# Fitting a nanobody to a HigB family toxin

How can a binder cover exposed hydrophobic side chains while accommodating the charges around them? This site on a bacterial HigB family toxin, from a type II toxin-antitoxin system, poses that problem. Its strands display isoleucines and aromatic rings among arginines, beside a loop carrying tryptophan and acidic residues.

Toxin sequence: MRVISRRSLREFWEKHSTAKNSLLLWYDRITKSSIENFAQLRQLFPSADLVGNFTVFNISGNNYRLITYIDYQAQIIFIRDVLIHADYDKENWKNDEWFNNP

Starting nanobody (VHH): QVQLVESGGGVVQPGRSLRLSCAASGFTSSITWMGWYRQAPGKQRELVASIYFKDDEINYADSVKGRFTISRDNSKNTMYLQMNSLKPEDTAVYYCATITLRRRVLQSYWGQGTQVTVSS

Modelled complex:
């Protein structure tokens, strides 16, 4: 799958260096995979969760959250945000215009 | 209700250039992202280049970096792909795609495709 964009990941780990290796492992696994649906995604990332239109990944256990939008037909993942757990709990990432909602 | 029409495909020799166009019509103010995809026979469809409309962020596939340039005309609802130094492996059907956001609903739309053939 194609990630849009790796720059968003790099900007986060430049501020949070402990996230770098886990984000690079996630990126490598995603870019080497052709995942067709959420069930297949969960086989690779068992802690992945659907929240509204977004797929949320745990990075470095519960330390970080990776907020994405996935178009499986187009084989593309949009990085919407990368957050420390405390900022994830504030739920400001739900203000993203792409989040939600029928 | 966005319609996408690609044009500019054709048959060219290796090393030559083509320019693809994608004209959008309908509710074009709802477009938030546009991209060029390609699909060669027997291969999966791949994203070649894209523009995110919020900040004009551009992304390229590694295989086309430095040879292809994506752009758009802000006065028209048209996206372009300038393809330079074409190689036989660039042979594919090229598709324009968009993501629209309207009333909190994300939808994707696809063009019919245009054939690009690079052969000697």
């Amino acid at each position: 799958m194609r990630v849009i964009s790796r720059r968003s990941l790099r900007e986060f780990w430049e501020k949070h260096s402990t996230a770098k290796n886990s984000l690079l492992l996630w990126y490598d696994r995603i870019t080497k995979s052709s995942i067709e649906n959420f069930a297949q995604l969960r086989q690779l990332f068992p802690s992945a969760d659907l929240v509204g239109n977004f797929t949320v990944f745990n990075i470095s256990g519960n330390n970080y959250r990776l907020i994405t939008y996935i178009d499986y037909q187009a084989q593309i993942i949009f990085i919407r945000d990368v957050l420390i757990h405390a900022d994830y709990d504030k739920e400001n990432w739900k203000n993203d215009e792409w989040f939600n909602n029928p | 209700q966005v319609q996408l029409v690609e044009s500019g495909g054709g048959v060219v020799q290796p090393g030559r250039s083509l320019r693809l166009s994608c004209a959008a019509s309908g509710f074009t103010s709802s477009i938030t992202w546009m991209g060029w995809y390609r699909q060669a026979p027997g291969k999966q469809r791949e994203l070649v280049a894209s523009i995110y409309f919020k900040d004009d962020e551009i992304n390229y596939a590694d295989s086309v970096k430095g040879r292809f340039t994506i752009s758009r005309d802000n006065s028209k609802n048209t996206m372009y792909l300038q393809m330079n130094s074409l190689k036989p492996e660039d042979t594919a059907v090229y598709y324009c795609a968009t993501i629209t956001l309207r009333r909190r609903v994300l939808q994707s739309y696809w063009g019919q495709g245009t054939q690009v053939t690079v052969s000697s």

All structures and binding effects here are computed rather than measured. Numbering is sequential along each chain, with no antibody scheme. Each step makes substitutions in the running best, initially the starting nanobody, and is compared with it.

## Step 1: Trp33→Ile/Tyr52→Trp

What is the binding consequence of Trp33→Ile/Tyr52→Trp?

Prediction: Greatly reduced binding. In CDR1, Trp33 rests on the toxin's strand residues Ile76 and Phe78. In CDR2, Tyr52 touches toxin Trp98 and hydrogen-bonds to Arg80. The variant cannot be placed reliably, perhaps because it loses a broad ring at 33, a hydroxyl at 52, or both.

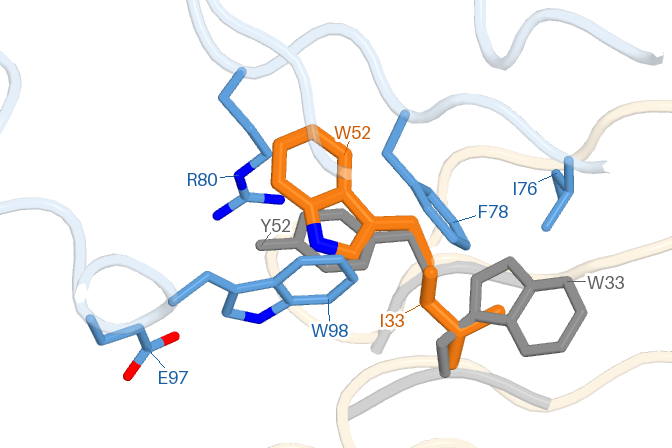
Trp33→Ile/Tyr52→Trp is overlaid on the earlier pose near toxin Ile76, Phe78, Arg80 and Trp98, with old side chains gray, new ones orange and toxin residues blue. Each close-up shows one of several predicted models, with close polar atoms joined by dashes; the text counts only contacts that most of the models share.

## Step 2: Trp33→Leu/Glu57→Tyr/Leu101→Asn

True or false: Trp33→Leu/Glu57→Tyr/Leu101→Asn weakens predicted binding.

Prediction: True, it becomes much weaker. Leu33 keeps the hydrophobic contacts, and Asn101 in CDR3 hydrogen-bonds to toxin Glu97. However, replacing Glu57 in CDR2 removes a salt bridge to toxin Arg7, and nanobody Tyr52 loses both its partners. These losses may outweigh the gains.

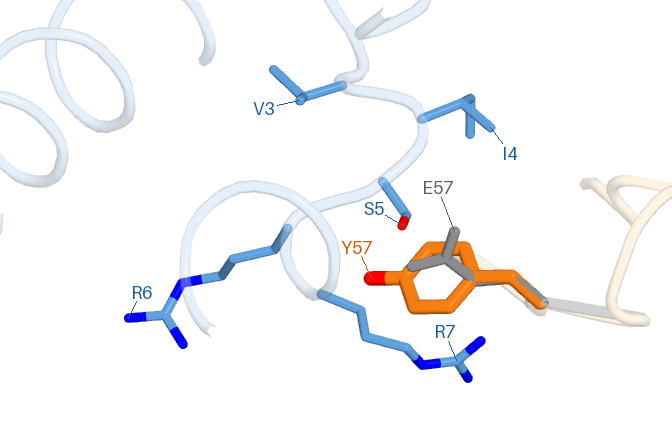
Glu57→Tyr appears near toxin Ile4, Ser5 and Arg7, with the old binder overlaid on the new pose.

## Step 3: Tyr52→Pro/Arg104→Lys

How does Tyr52→Pro/Arg104→Lys affect complex formation?

Prediction: It is favoured, and this becomes the running best. Pro52 gives up tyrosine's contacts, but Lys104 in CDR3 packs against toxin Asn100 and makes a backbone hydrogen bond where arginine only grazed it. Nanobody Lys54 also gains a salt bridge to toxin Glu97. Neither substitution can be credited alone.

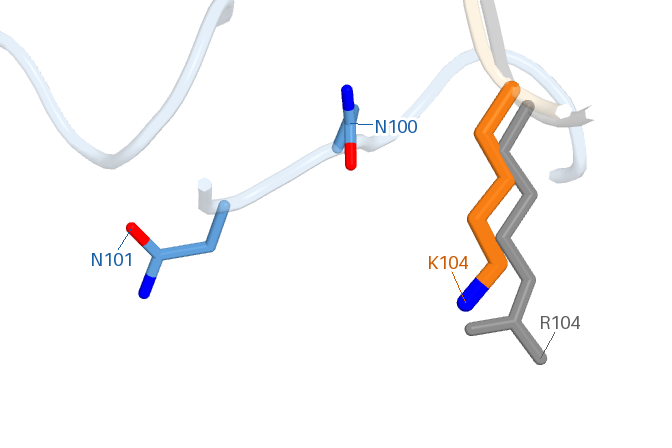
Arg104→Lys is shown beside toxin Asn100 and Asn101.

## Step 4: Asp56→Trp/Glu57→Tyr/Ser108→Tyr

What does Asp56→Trp/Glu57→Tyr/Ser108→Tyr mean for binding?

Prediction: Sharply reduced binding, with no dependable pose. Nanobody Asp56 and Ser108 only skim the toxin, whereas Glu57 pairs with toxin Arg7. Three aromatic replacements may crowd the interface while removing favourable negative charge.

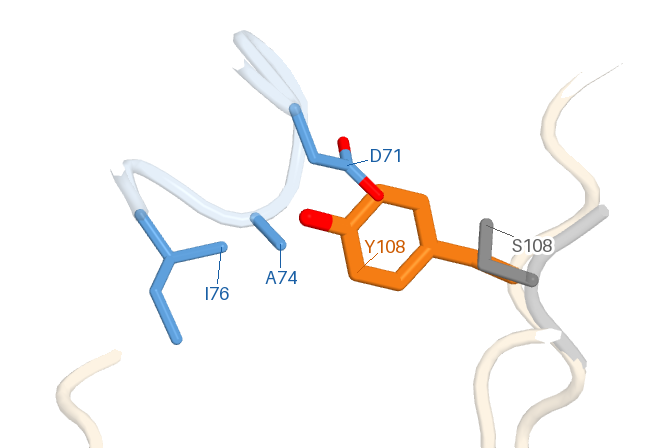
Ser108→Tyr is overlaid on the earlier pose near toxin Asp71, Ala74 and Ile76.

## Step 5: Trp33→Val/Glu57→Ser/Asn59→Ile

True or false: Trp33→Val/Glu57→Ser/Asn59→Ile lowers predicted affinity.

Prediction: True, by a wide margin, and no convincing complex emerges. Valine offers toxin Ile76 and Phe78 less surface, serine cannot form a salt bridge with toxin Arg7, and isoleucine cannot reproduce asparagine's hydrogen bond to toxin Arg2. Any of these could contribute.

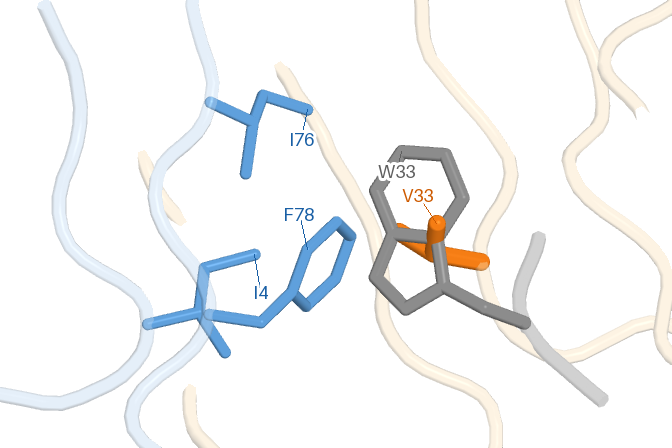
Trp33→Val is shown with toxin Ile4, Ile76 and Phe78.

## Step 6: Thr32→Met/Trp33→Val/Ser50→Leu

What happens to complex formation with Thr32→Met/Trp33→Val/Ser50→Leu?

Prediction: It is disfavoured. Val33 touches toxin Trp98 instead of Ile76 and Phe78, and the nanobody's framework residues Tyr37 and Leu47 lose hydrogen bonds. Met32 reaches toxin Glu97 and Leu50 covers toxin Ile4 and Phe78, which may partly compensate.

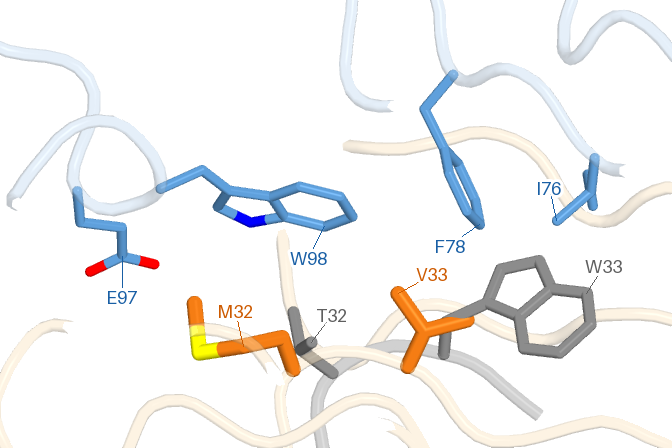
Thr32→Met/Trp33→Val is shown with toxin Ile76, Phe78, Glu97 and Trp98.

## Step 7: Ser50→Thr/Ile99→Asp/Leu106→Asp

How does binding respond to Ser50→Thr/Ile99→Asp/Leu106→Asp?

Prediction: Greatly reduced binding, with an uncertain pose. In the running best, CDR3 sets Ile99 against toxin Phe78, and its Leu106 meets toxin Tyr69 and Trp98. Burying aspartates against those rings probably strips water from their charges with little return.

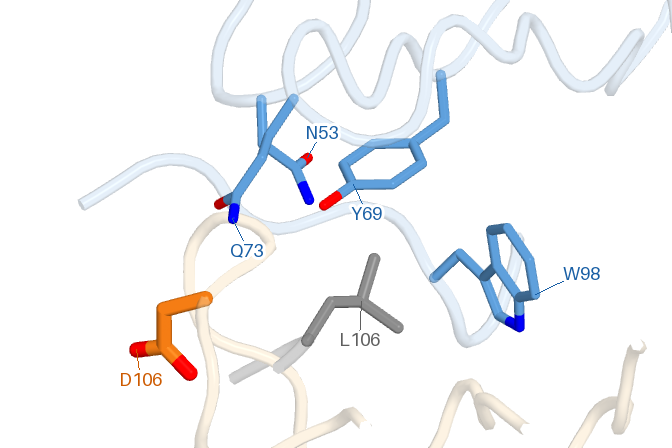
Leu106→Asp is overlaid on the earlier pose near toxin Tyr69, Gln73 and Trp98.

## Step 8: Thr32→His/Glu57→Arg/Leu106→Asp

True or false: Thr32→His/Glu57→Arg/Leu106→Asp is expected to give a weaker binder.

Prediction: True, a far weaker one that cannot be confidently positioned. Aspartate again replaces a hydrophobic contact, Arg57 may repel toxin Arg7, and histidine alters the surface facing toxin Trp98. Their effects cannot be separated.

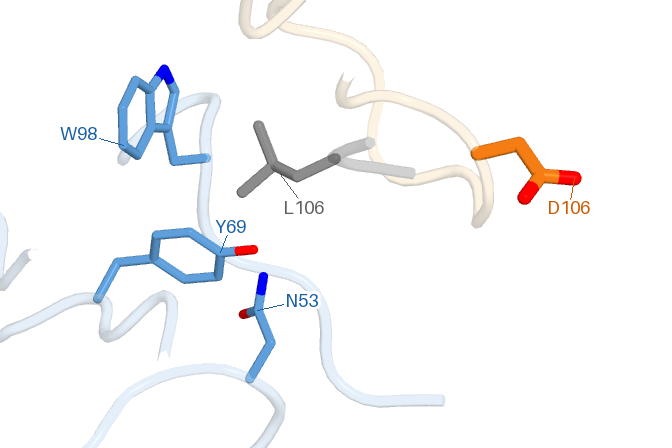
Leu106→Asp is overlaid on the earlier pose near toxin Asn53, Tyr69 and Trp98.

## Step 9: Thr32→Val

How does Thr32→Val affect complex formation?

Prediction: It is favoured, and Val32 joins Pro52 and Lys104 in the running best. Both threonine and valine lie against toxin Trp98. Valine keeps the branched shape but swaps a hydroxyl for a methyl, which plausibly suits the indole ring better.

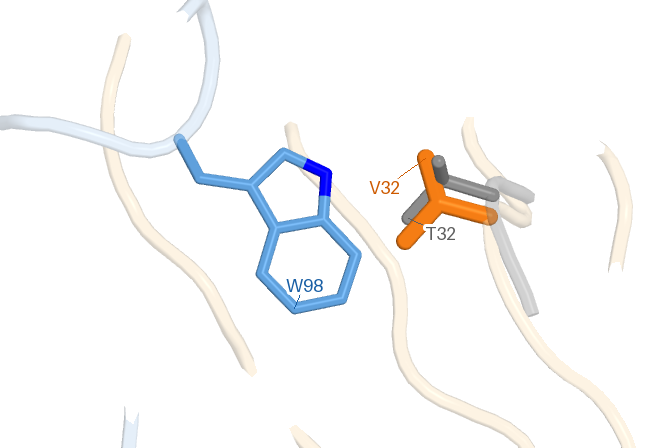
Thr32→Val is shown beside toxin Trp98.

## Step 10: Asp56→Glu/Leu101→Gly/Ser108→Arg

What is the binding consequence of Asp56→Glu/Leu101→Gly/Ser108→Arg?

Prediction: Much reduced binding. Glu56 and Arg108 form salt bridges with toxin Arg80 and Asp71, respectively, but glycine loses leucine's packing against toxin Glu97. The pose shifts, separating nanobody Trp33 from toxin Ile76. The new charge pairs apparently fail to offset the disturbed packing.

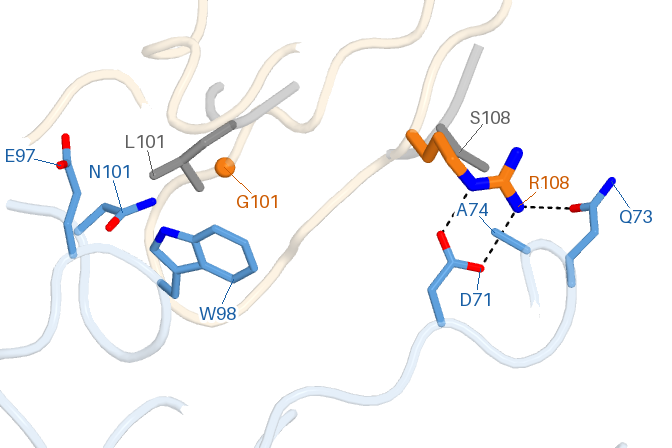
Leu101→Gly/Ser108→Arg is shown with toxin Asp71, Gln73, Ala74 and Glu97.

## Step 11: Lys104→Arg

True or false: Lys104→Arg weakens modelled binding.

Prediction: False; binding barely shifts, and Lys104 stays. Arginine keeps both the packing and the backbone hydrogen bond with toxin Asn100, suggesting that either long, positive side chain serves.

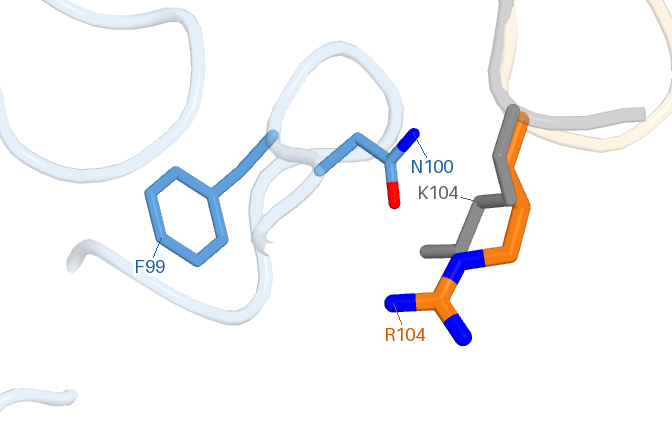
Lys104→Arg is shown beside toxin Phe99 and Asn100.

## Step 12: Trp33→Lys

What does Trp33→Lys do to complex formation?

Prediction: It is strongly disfavoured, and no reliable pose remains. This substitution isolates position 33: a flexible, charged chain seems a poor replacement for a flat indole over toxin Ile76 and Phe78.

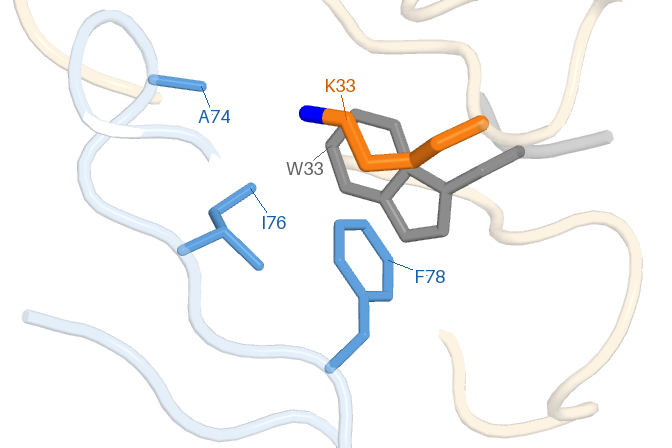
Trp33→Lys is shown with toxin Ala74, Ile76 and Phe78.

## Step 13: Trp33→Met/Leu101→Asn/Lys104→Ile

What does Trp33→Met/Leu101→Asn/Lys104→Ile mean for binding?

Prediction: Greatly reduced binding. The variant loses the ring over toxin Ile76 and Phe78 and changes two residues facing the toxin loop at Glu97 and Asn100. Without a trustworthy pose, the contacts cannot show which matters most.

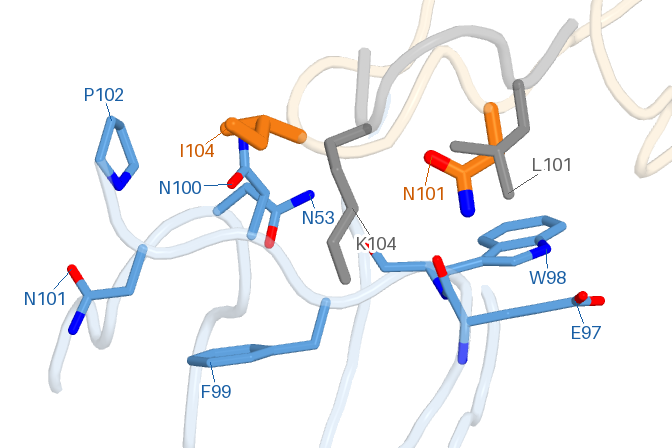
Leu101→Asn/Lys104→Ile is overlaid on the earlier pose near toxin Glu97, Trp98 and Asn100.

## Step 14: Val32→Phe/Trp33→Tyr/Ile99→Leu

True or false: Val32→Phe/Trp33→Tyr/Ile99→Leu lowers computed affinity.

Prediction: True, substantially. All three positions keep their hydrophobic partners, yet the pose moves. Nanobody Leu47 loses its backbone hydrogen bond to toxin Arg2, while nanobody Asn59 and Lys104 lose packing. Shape therefore seems to matter alongside hydrophobicity.

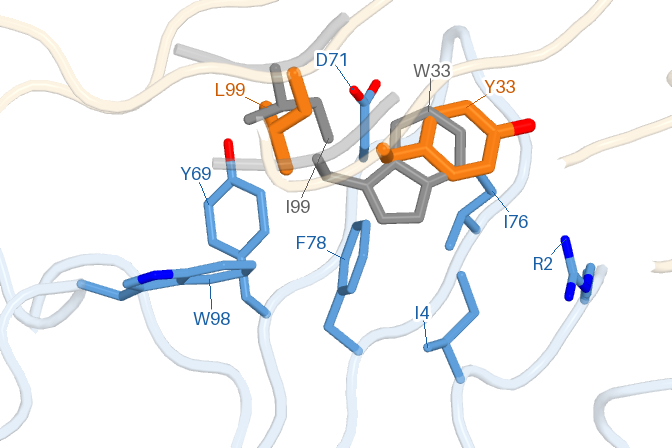
Trp33→Tyr/Ile99→Leu is shown with toxin Ile4, Ile76, Phe78 and Trp98.

## Step 15: Asp56→Arg/Leu106→Ile/Ser108→Gly

How does complex formation respond to Asp56→Arg/Leu106→Ile/Ser108→Gly?

Prediction: It is strongly disfavoured, leaving the pose unresolved. Arginine reverses the charge of a residue hydrogen-bonded to toxin Ser5, isoleucine changes the branching against toxin Tyr69 and Trp98, and glycine may loosen CDR3. Each is a possible cause.

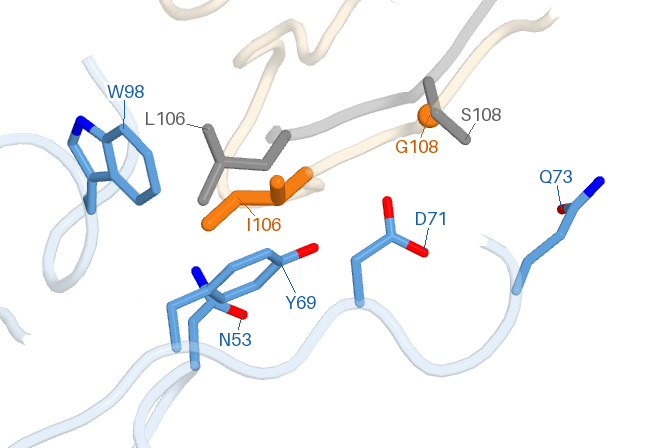
Leu106→Ile/Ser108→Gly is shown with toxin Tyr69, Asp71, Gln73 and Trp98.

## Step 16: Lys104→Ser

What is the binding consequence of Lys104→Ser?

Prediction: Sharply reduced binding. Serine still touches toxin Asn100, but its backbone hydrogen bond goes to toxin Asn53 instead. That hardly explains so large a drop. Since arginine is tolerated, length or positive charge probably matters.

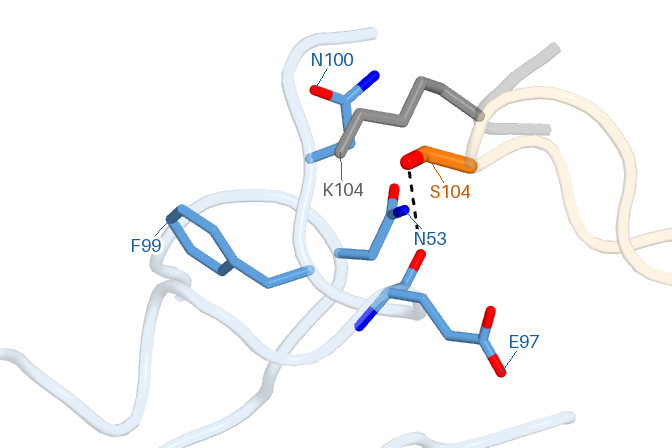
Lys104→Ser is shown with toxin Asn53, Glu97 and Asn100.

## Step 17: Pro52→Tyr/Lys104→Arg/Ser108→Thr

True or false: Pro52→Tyr/Lys104→Arg/Ser108→Thr weakens predicted binding.

Prediction: False, it becomes stronger, and all three enter the running best. Where proline had no steady partner, Tyr52 meets toxin Ile4, Phe78 and Trp98 and hydrogen-bonds to Arg80. Nanobody Arg104 hydrogen-bonds to the backbone of toxin Asp96 and Phe99, and nanobody Thr108 to toxin Asp71. Nanobody Asp55 also gains a salt bridge with toxin Arg7.

Arginine alone changes little in step 11, and the opposite changes at 52 and 104 are favoured in step 3, so the benefit may depend on the combination.

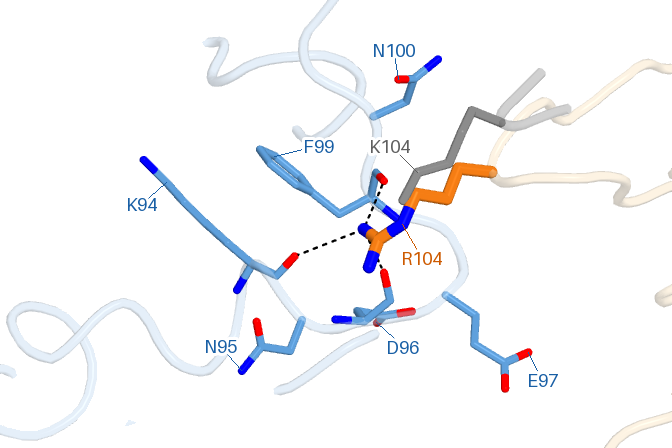
Lys104→Arg is shown with toxin Asp96, Phe99 and Asn100.

## Step 18: Thr100→Val

How does Thr100→Val affect complex formation?

Prediction: It is disfavoured, so Thr100 stays. Neither residue steadily contacts the toxin, but nanobody Arg104 rearranges, losing its bond to toxin Asp96 and trading packing on toxin Asn100 for a backbone hydrogen bond. The effect is probably indirect, perhaps through the shape of CDR3.

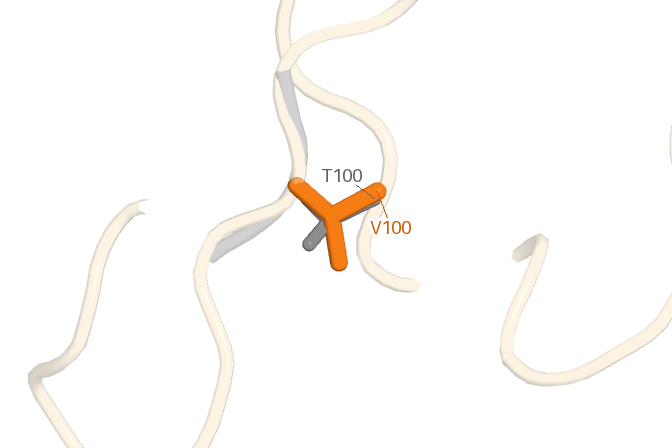
Thr100→Val is shown with no toxin residue close enough to draw.

## What this toxin wants from a binder

The best design overall comes from step 17: QVQLVESGGGVVQPGRSLRLSCAASGFTSSIVWMGWYRQAPGKQRELVASIYFKDDEINYADSVKGRFTISRDNSKNTMYLQMNSLKPEDTAVYYCATITLRRRVLQTYWGQGTQVTVSS

It differs from the start only by Thr32→Val/Ser108→Thr, yet its predicted binding is far better and its interface is confidently modelled.

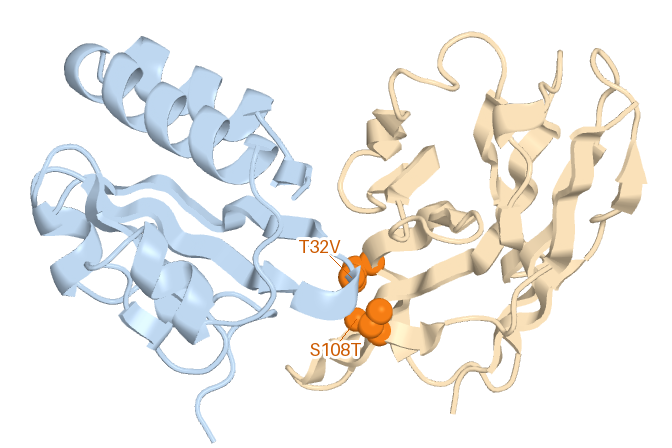
The final complex shows the toxin in pale blue and the nanobody in pale orange, with side chains that differ from the start as orange spheres.

The predictions favour a closely fitted hydrophobic centre. Nanobody Trp33 covers toxin Ile76 and Phe78, and every variant replacing it fares worse, although only lysine is tested alone. Nanobody Ile99 also meets Phe78, while nanobody Val32, Leu101 and Leu106 gather around toxin Trp98. Nanobody Tyr52 spans both patches, though one favoured variant does without it.

Around that centre, they favour lysine or arginine at nanobody position 104 and threonine over valine at 100. The best design also pairs its Thr108 with toxin Asp71 and its Asp55 with toxin Arg7. Its framework residues Tyr37, Arg45, Leu47 and Trp110 add contacts with toxin Arg2, Gln73 and Ala74.

The predictions argue against lysine at nanobody position 33 and serine at 104. Less certainly, because the substitutions come in groups, they discourage aspartate at 99 or 106, removing acidic residues from CDR2, and reshaping several central side chains at once.